Student: The target is a DUF4352 domain-containing protein from Streptosporangiaceae.

Target sequence: MSRLAASAGTALLLAATLGACSGGAADPEPTATPTPLYDLAPRHVRDFEVPVTAAPVTVGKLKITAIGLRTGFCCVVGTHAEWPAKGQYVFVRVQLHNTDRDRQKFEGLEQLLITQDGRSHKVDITAMNIRRQDYRLTLGAGNILETDLIYDVPKDAKVKAIRFTAKVTTAIGGINVETQQKEVPLPPTSR

Starting minibinder: MEIFVNIYKEGKLFRQILDEKEYKELKKQLEKNEDYKPFISEKELGKYKDPPQLFVDIKLEKKKK

This is the structural model for those sequences.
């Protein structure tokens, strides 16, 4: 309640009085949508994360939000091993929302980190496994899931964007498959 | 500590990555909920991790009224 009042007080001086109390349907802002049955501050970034402020994108039937970015990590540590990067580890924390009635797949290997030199990078499966992050996900109807995507990129690389890719079946029985892609800019980091 | 929470409600899965303060507050709010009872299962993998990880499954079952 208090969080909604604070944000509404800043942005809604004109919109709140113009009969827009339900008008959020024409401009779907996530702050007004039903949340899980608890009221936590959404999207708290972790220590050492830089917040990603780019808007969510829809790729196929998935609404994908990049939440936070960590760069410059040397190592991931698991139960029995410390695993060094060849260069540096970059973590992109994402939220995936299946907006469809049917299950949807998220293939982490198709989600490319783009560095400012124009190169693209696939996730590091070993690092993700060590941190127990799923690089392949099947999302049931309405599921909302967060995961870390972990990349090993050259030590001097600067992140530019992440390109999300999904394949969409457009007919019953899988007859037609389309590939959809969206790039999301990532913030600069000093580290 | 990183806390990976799976929340199962009426066939839907909500998965969040929380810090310790957020997880404590989540549990507090779920215990007060009038419509659902939480069943919480925690598995700590964190002794040899940096940062430590806690994996949590929370199944929400509808209360009788």

Tutor: All structures and outcomes here are computed, not measured, and come from assessing the interfaces of predicted complexes.

Student: The first round is E22Y, in the binder's helix, where Glu22 rests against the target's His44. What happens?

Tutor: Predicted affinity increases, and E22Y enters the baseline. Tyr22 still meets the target's His44, and its ring may suit that histidine better. Elsewhere, binder Glu2 loses a salt bridge to target Arg70, and binder Pro51 a backbone hydrogen bond to target Arg131.

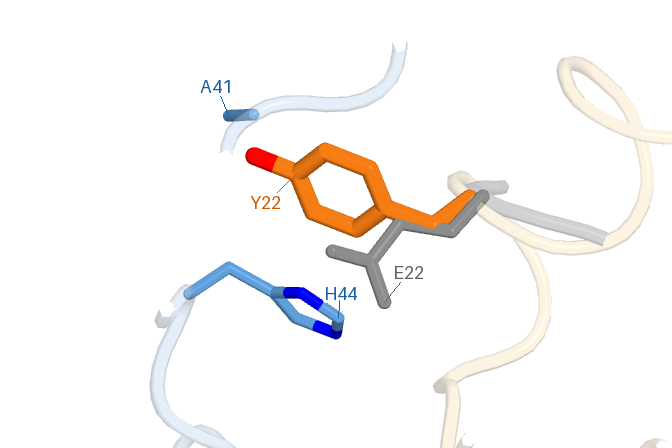
E22Y beside target Ala41 and His44, with the old side chain gray, the new one orange and target residues blue. Throughout, dashed lines are the polar contacts of just the one model drawn; a bond that most other predictions lack is treated as absent in the text.

Student: Phe4, on the binder's first strand, lies against target Gln133. What does F4D do?

Tutor: It scores below the baseline, so Phe4 stays. Asp4 hydrogen-bonds to target Gln133, but a small charged group probably cannot replace the ring's broad surface.

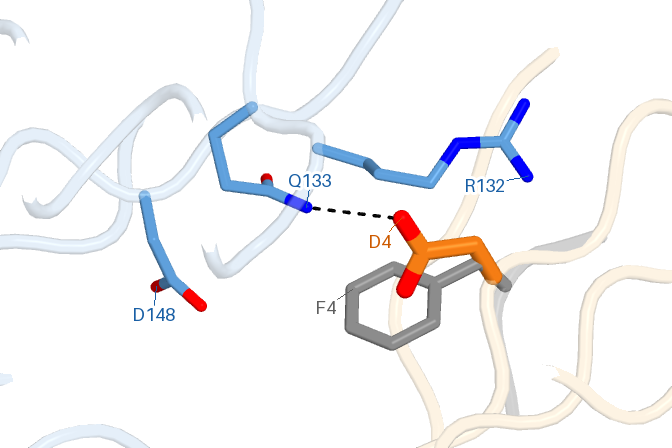
F4D near target Arg132, Gln133 and Asp148.

Student: On the binder's second strand, Arg15 makes a salt bridge with target Asp134, pairs its backbone with target Ile144 and Glu146, and touches Leu145 between them. How about R15F?

Tutor: It is expected to hurt greatly and is dropped. The binder can no longer be placed reliably, so its contacts are unknown. Phenylalanine cannot form the salt bridge, which is a likely cause.

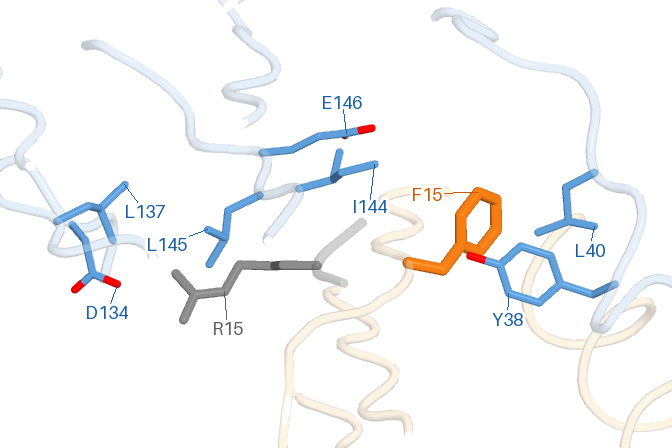
R15F overlaid on the earlier design's pose, near target Asp134, Ile144, Leu145 and Glu146.

Student: And R15Y, replacing that same partner of target Asp134?

Tutor: This also scores far below the baseline, again without a dependable pose. Adding a hydroxyl to the ring apparently cannot substitute for the positive charge. Arg15 remains.

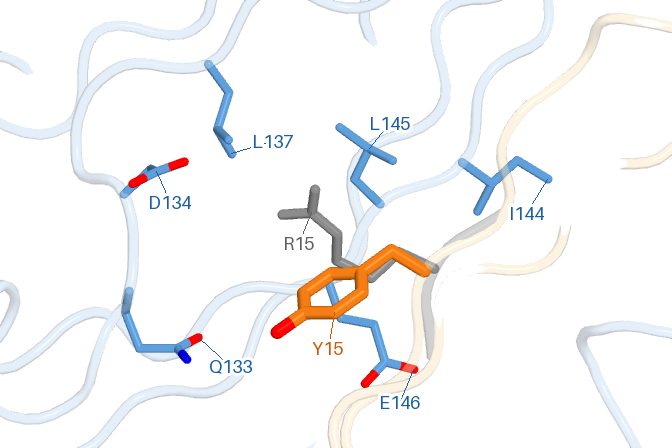
R15Y near target Asp134, Leu137 and Leu145.

Student: Gly46, on the binder's third strand, only grazes target Arg132. What comes of G46N?

Tutor: Predicted affinity is about the same, and the change is not kept. Asn46 touches and hydrogen-bonds to target Thr79. The contacts don't explain why that brings no gain.

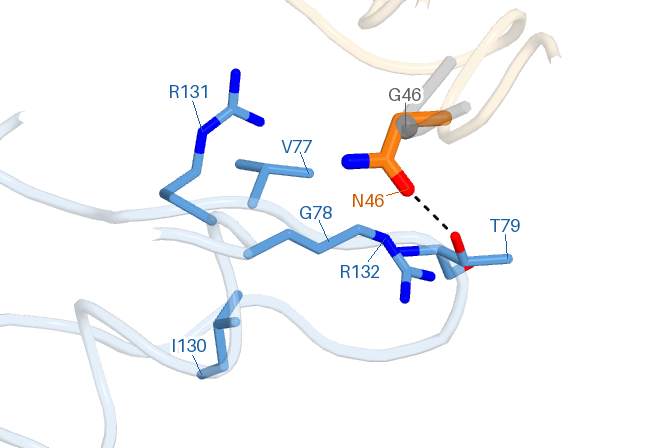
G46N near target Gly78, Thr79 and Arg132.

Student: Next is F14M. Phe14, on the binder's second strand, sits against target Ile144.

Tutor: The variant is predicted to bind more weakly, so Phe14 stays. Met14 only brushes the target's Leu37, Tyr38 and Ile144, suggesting that a flexible chain fills this hydrophobic spot less well than a flat ring.

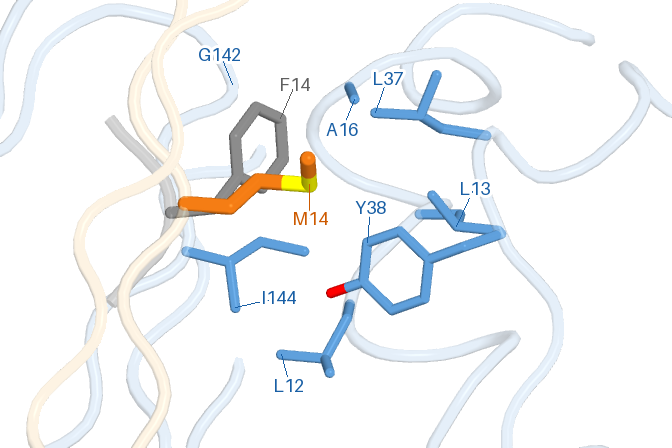
F14M among target Leu37, Tyr38 and Ile144.

Student: Back to binder Phe4 and its contact with target Gln133: what about F4A?

Tutor: Predicted affinity decreases sharply, and the change is discarded. Ala4 makes no lasting contact, and binder Gln53 loses its hold on target Arg131. With aspartate also scoring lower, the ring's bulk seems to matter, perhaps partly by supporting its neighbors.

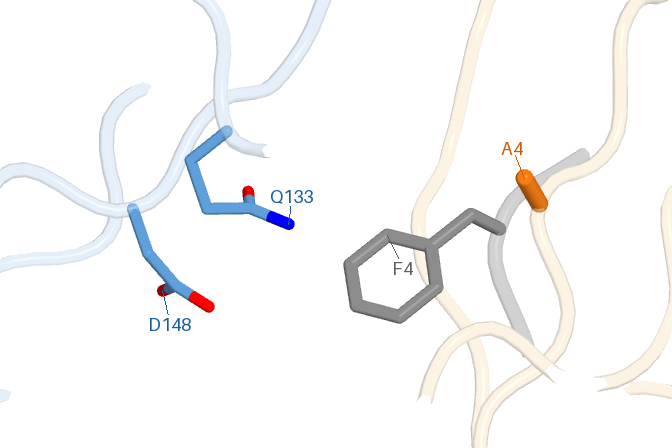
F4A near target Gln133 and Asp148.

Student: Asp19, in a binder loop, sits close to another negative charge, target Asp47. How does D19P fare?

Tutor: It is expected to hurt, and Asp19 stays. Pro19 removes the like-charge pairing and touches target His44, so the contacts don't account for the result. Proline may constrain the loop unfavorably.

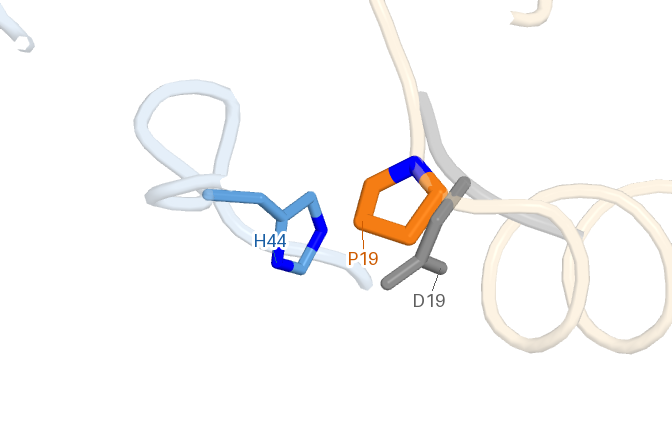
D19P beside target His44.

Student: This round combines K12R and Q53Y. Lys12, on the binder's second strand, skims target Ala141 and Asn143. Gln53, on its fourth, lies against target Arg131 and hydrogen-bonds to that residue's backbone.

Tutor: The pair scores about level with the baseline, and neither is kept. Arg12 remains peripheral, while Tyr53 shifts to the target's Gly78 and Thr79 and bonds to the backbone of target Val77. That may be an even trade of contacts, though the two changes can't be judged separately.

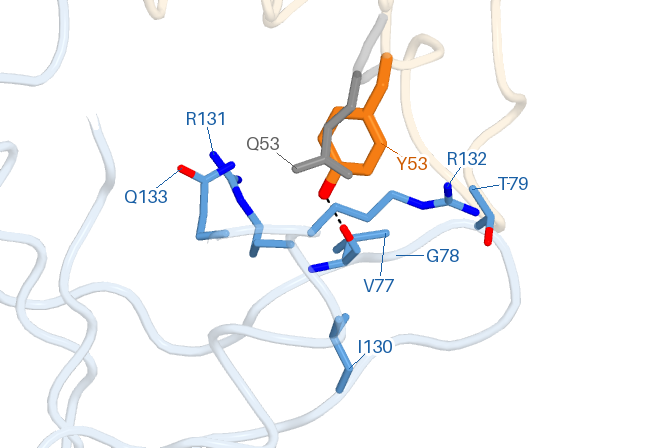
Q53Y near target Val77, Gly78, Thr79 and Arg131.

Student: In the binder's helix, Leu26 touches target Tyr38 and Leu40, and Leu30 touches target Leu37 and Tyr38. What about L26K with L30R?

Tutor: Together they score far below the baseline, and both leucines stay. No reliable pose emerges. Placing charges against a hydrophobic patch is probably costly, but either change could be responsible.

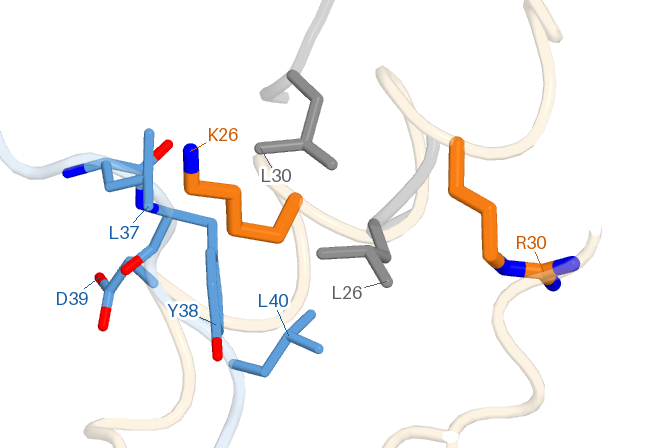
L26K and L30R overlaid on the earlier design's pose, beside target Leu37, Tyr38, Asp39 and Leu40.

Student: What does Q53M do alone, given binder Gln53's packing and hydrogen bond with target Arg131?

Tutor: It is predicted to bind more tightly and becomes the baseline. Met53 gives up the hydrogen bond but lies against both Gly78 and Arg131 of the target, while binder Tyr48 gains contact with target His80 and Ala81. A flexible nonpolar chain may fit well between these stretches of the target.

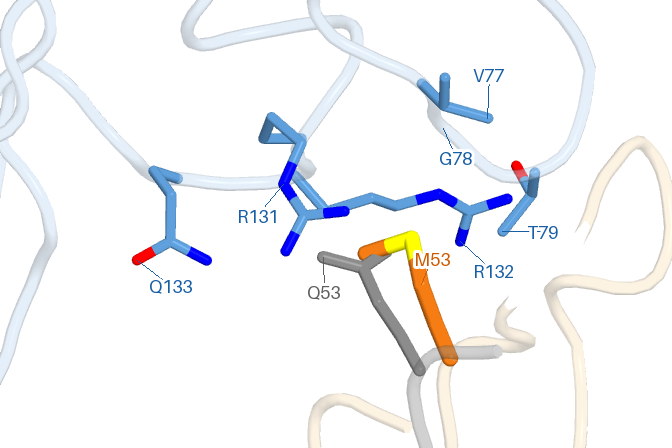
Q53M near target Gly78, Thr79 and Arg131.

Student: Pro51, in a binder loop, now has no consistent contact with the target. And P51N?

Tutor: It is expected to help and is carried forward. Asn51 touches target Val77 and hydrogen-bonds to its backbone, and binder Tyr48 reaches that valine too. Securing this loop plausibly outweighs losses elsewhere, including binder Ile17's backbone bond to target Arg93.

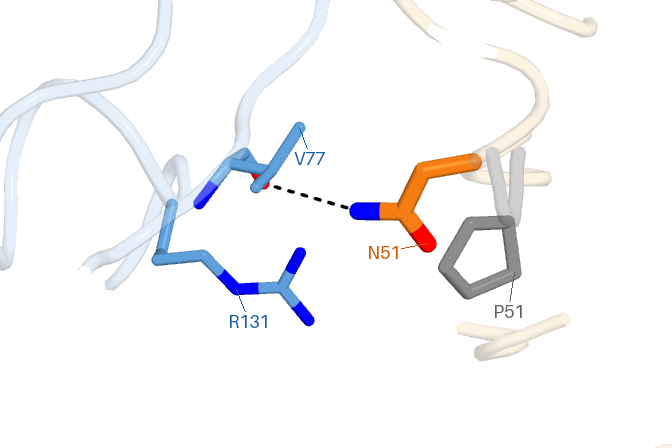
P51N near target Val77 and Arg131.

Student: Now L45A with Y48K. Leu45, on the binder's third strand, touches target Thr79. Tyr48, in the following loop, spreads over target Val77, Thr79, His80, Ala81 and Glu82.

Tutor: Predicted affinity decreases, so neither is adopted. Ala45 hardly reaches the target, and Lys48 finds no stable partner. Binder Lys49 loses its salt bridge to target Glu82, and binder Asn51 its bond to target Val77. Reduced packing probably loosens this region, though neither change is tested alone.

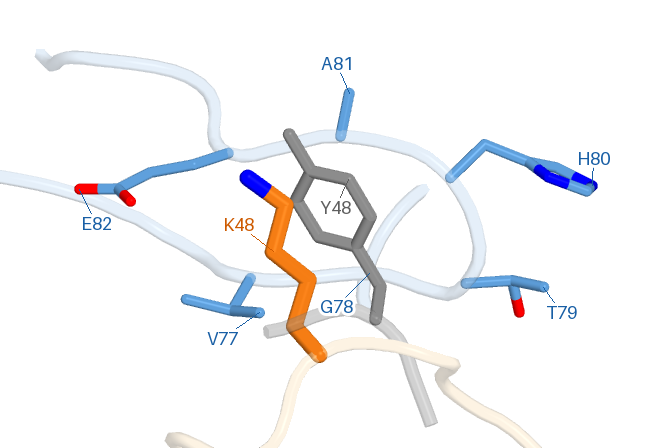
Y48K beside the target stretch from Val77 to Glu82.

Student: Glu2, on the binder's first strand, forms salt bridges with target Arg46 and Arg131 and touches target Phe48, with the target's negative Asp148 nearby. What does E2Q do?

Tutor: Predicted affinity is essentially unchanged, and Glu2 stays. Gln2 hydrogen-bonds to target Arg46, and binder Asp19 gains contacts with target Arg46 and Asp47. These, with relief from repulsion, may offset the lost salt bridges.

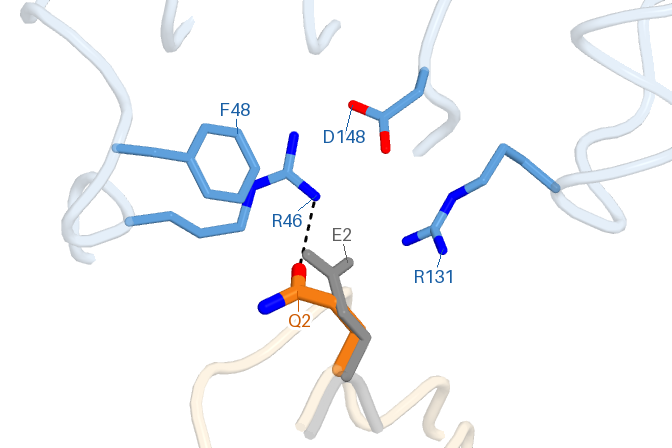
E2Q among target Arg46, Phe48, Arg131 and Asp148.

Student: R15E reverses the charge of binder Arg15, which bridges to target Asp134 and pairs with the target's strand. What follows?

Tutor: The variant is predicted to bind far more weakly and is set aside. Glu15 keeps the backbone bond to target Ile144 and contact with target Leu145, but loses the salt bridge and the backbone bond to target Glu146. All three replacements remove the positive charge, suggesting that the target's Asp134 needs that partner.

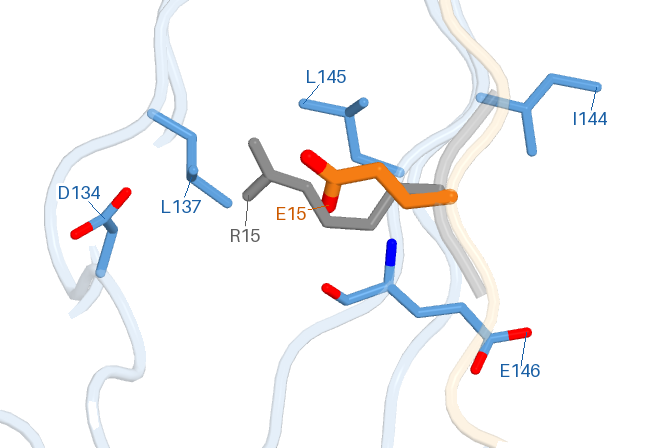
R15E near target Asp134, Ile144, Leu145 and Glu146.

Student: What about S41L with G46T, both on the binder's third strand? Ser41 has no persistent target contact, and Gly46 now just brushes target Thr79.

Tutor: The pair scores above the baseline, and both are kept. Leu41 still makes no regular contact, while Thr46 settles against target Thr79. Binder Phe55 also reaches that threonine as binder Leu45 leaves it, and binder Glu44 gains a salt bridge to target Arg132. Threonine suits strands and might stabilize this one better than asparagine, but Leu41 could also contribute.

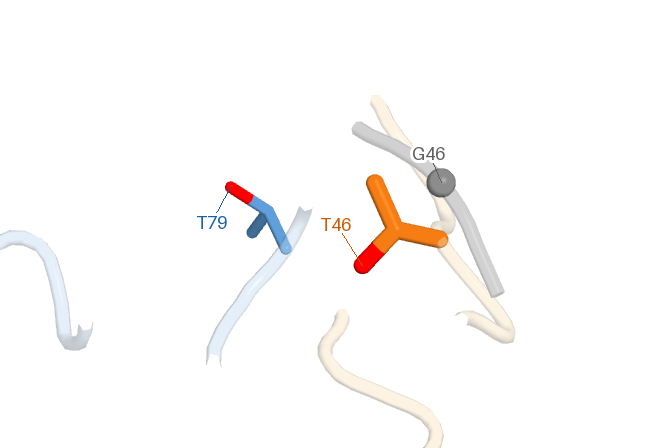
G46T beside target Thr79.

Student: The binder's loop residue Tyr48 now covers target Val77, Thr79, His80 and Ala81. How does Y48P do?

Tutor: It is expected to hurt a great deal, so Tyr48 stays. Pro48 loses that packing, and the binder's Lys49, Asn51 and Met53 each lose an interaction. As lysine also fails to hold the target here, the ring probably anchors the loop, and proline may distort it besides.

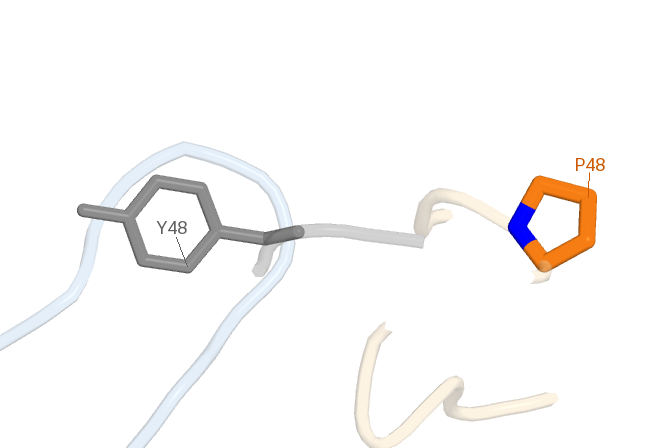
Y48P, with the old binder overlaid on the new pose.

Student: Phe14, on the binder's second strand, now touches target Leu37 and Ile144. What about F14Y?

Tutor: It scores roughly even with the baseline and is not taken up. Tyr14 rests against target Tyr38 and Ile144. Set beside the methionine result, this suggests that the aromatic ring matters and the hydroxyl adds little.

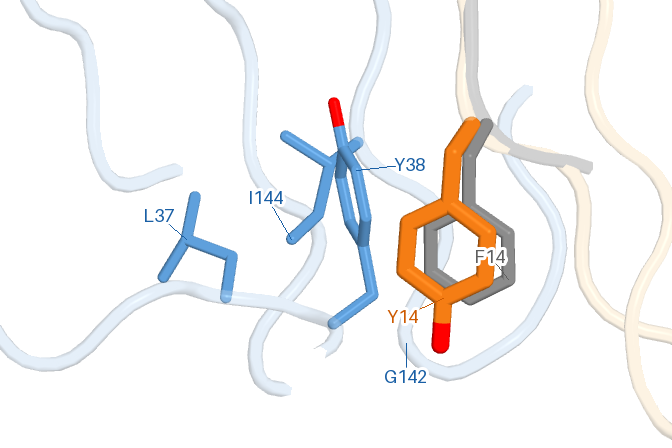
F14Y among target Leu37, Tyr38 and Ile144.

Student: Which design comes out best overall?

Tutor: The one carrying E22Y, S41L, G46T, P51N and Q53M. It scores far above the start, and its interface is predicted with confidence.

Final sequence: MEIFVNIYKEGKLFRQILDEKYYKELKKQLEKNEDYKPFILEKELTKYKDNPMLFVDIKLEKKKK

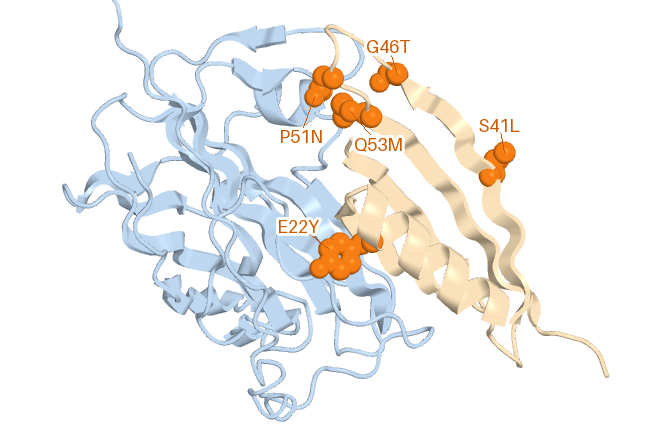
The final complex, with the target pale blue, the binder pale orange and side chains that differ from the start as orange spheres.

Student: So what does this target want from a binder?

Tutor: The predictions favor a binder strand, Leu13 to Ile17, paired with the target's backbone at Ile144 and Glu146, with Arg15 supplying a positive charge to target Asp134. They favor an aromatic ring at binder position 14, and nonpolar helix residues at 26 and 30 against the patch around target Tyr38, though those two are only tested together.

Along the target's Val77 to Glu82, the predictions favor the binder's Tyr48 as an anchor, a hydrogen-bonding asparagine at 51 and a flexible, nonpolar methionine at 53. Binder Leu41 and Thr46 are expected to help as a pair. Rings are also preferred at binder positions 4 and 22, although neither is among the final model's main contacts. Binder position 2 accepts glutamate or glutamine.

The changes to avoid in the binder, by these predictions, are removing the positive charge at 15, shrinking Phe4, charging both helix leucines, and putting proline at 19 or 48. A new hydrogen bond alone does not ensure higher predicted affinity, as binder Asp4 and Asn46 show.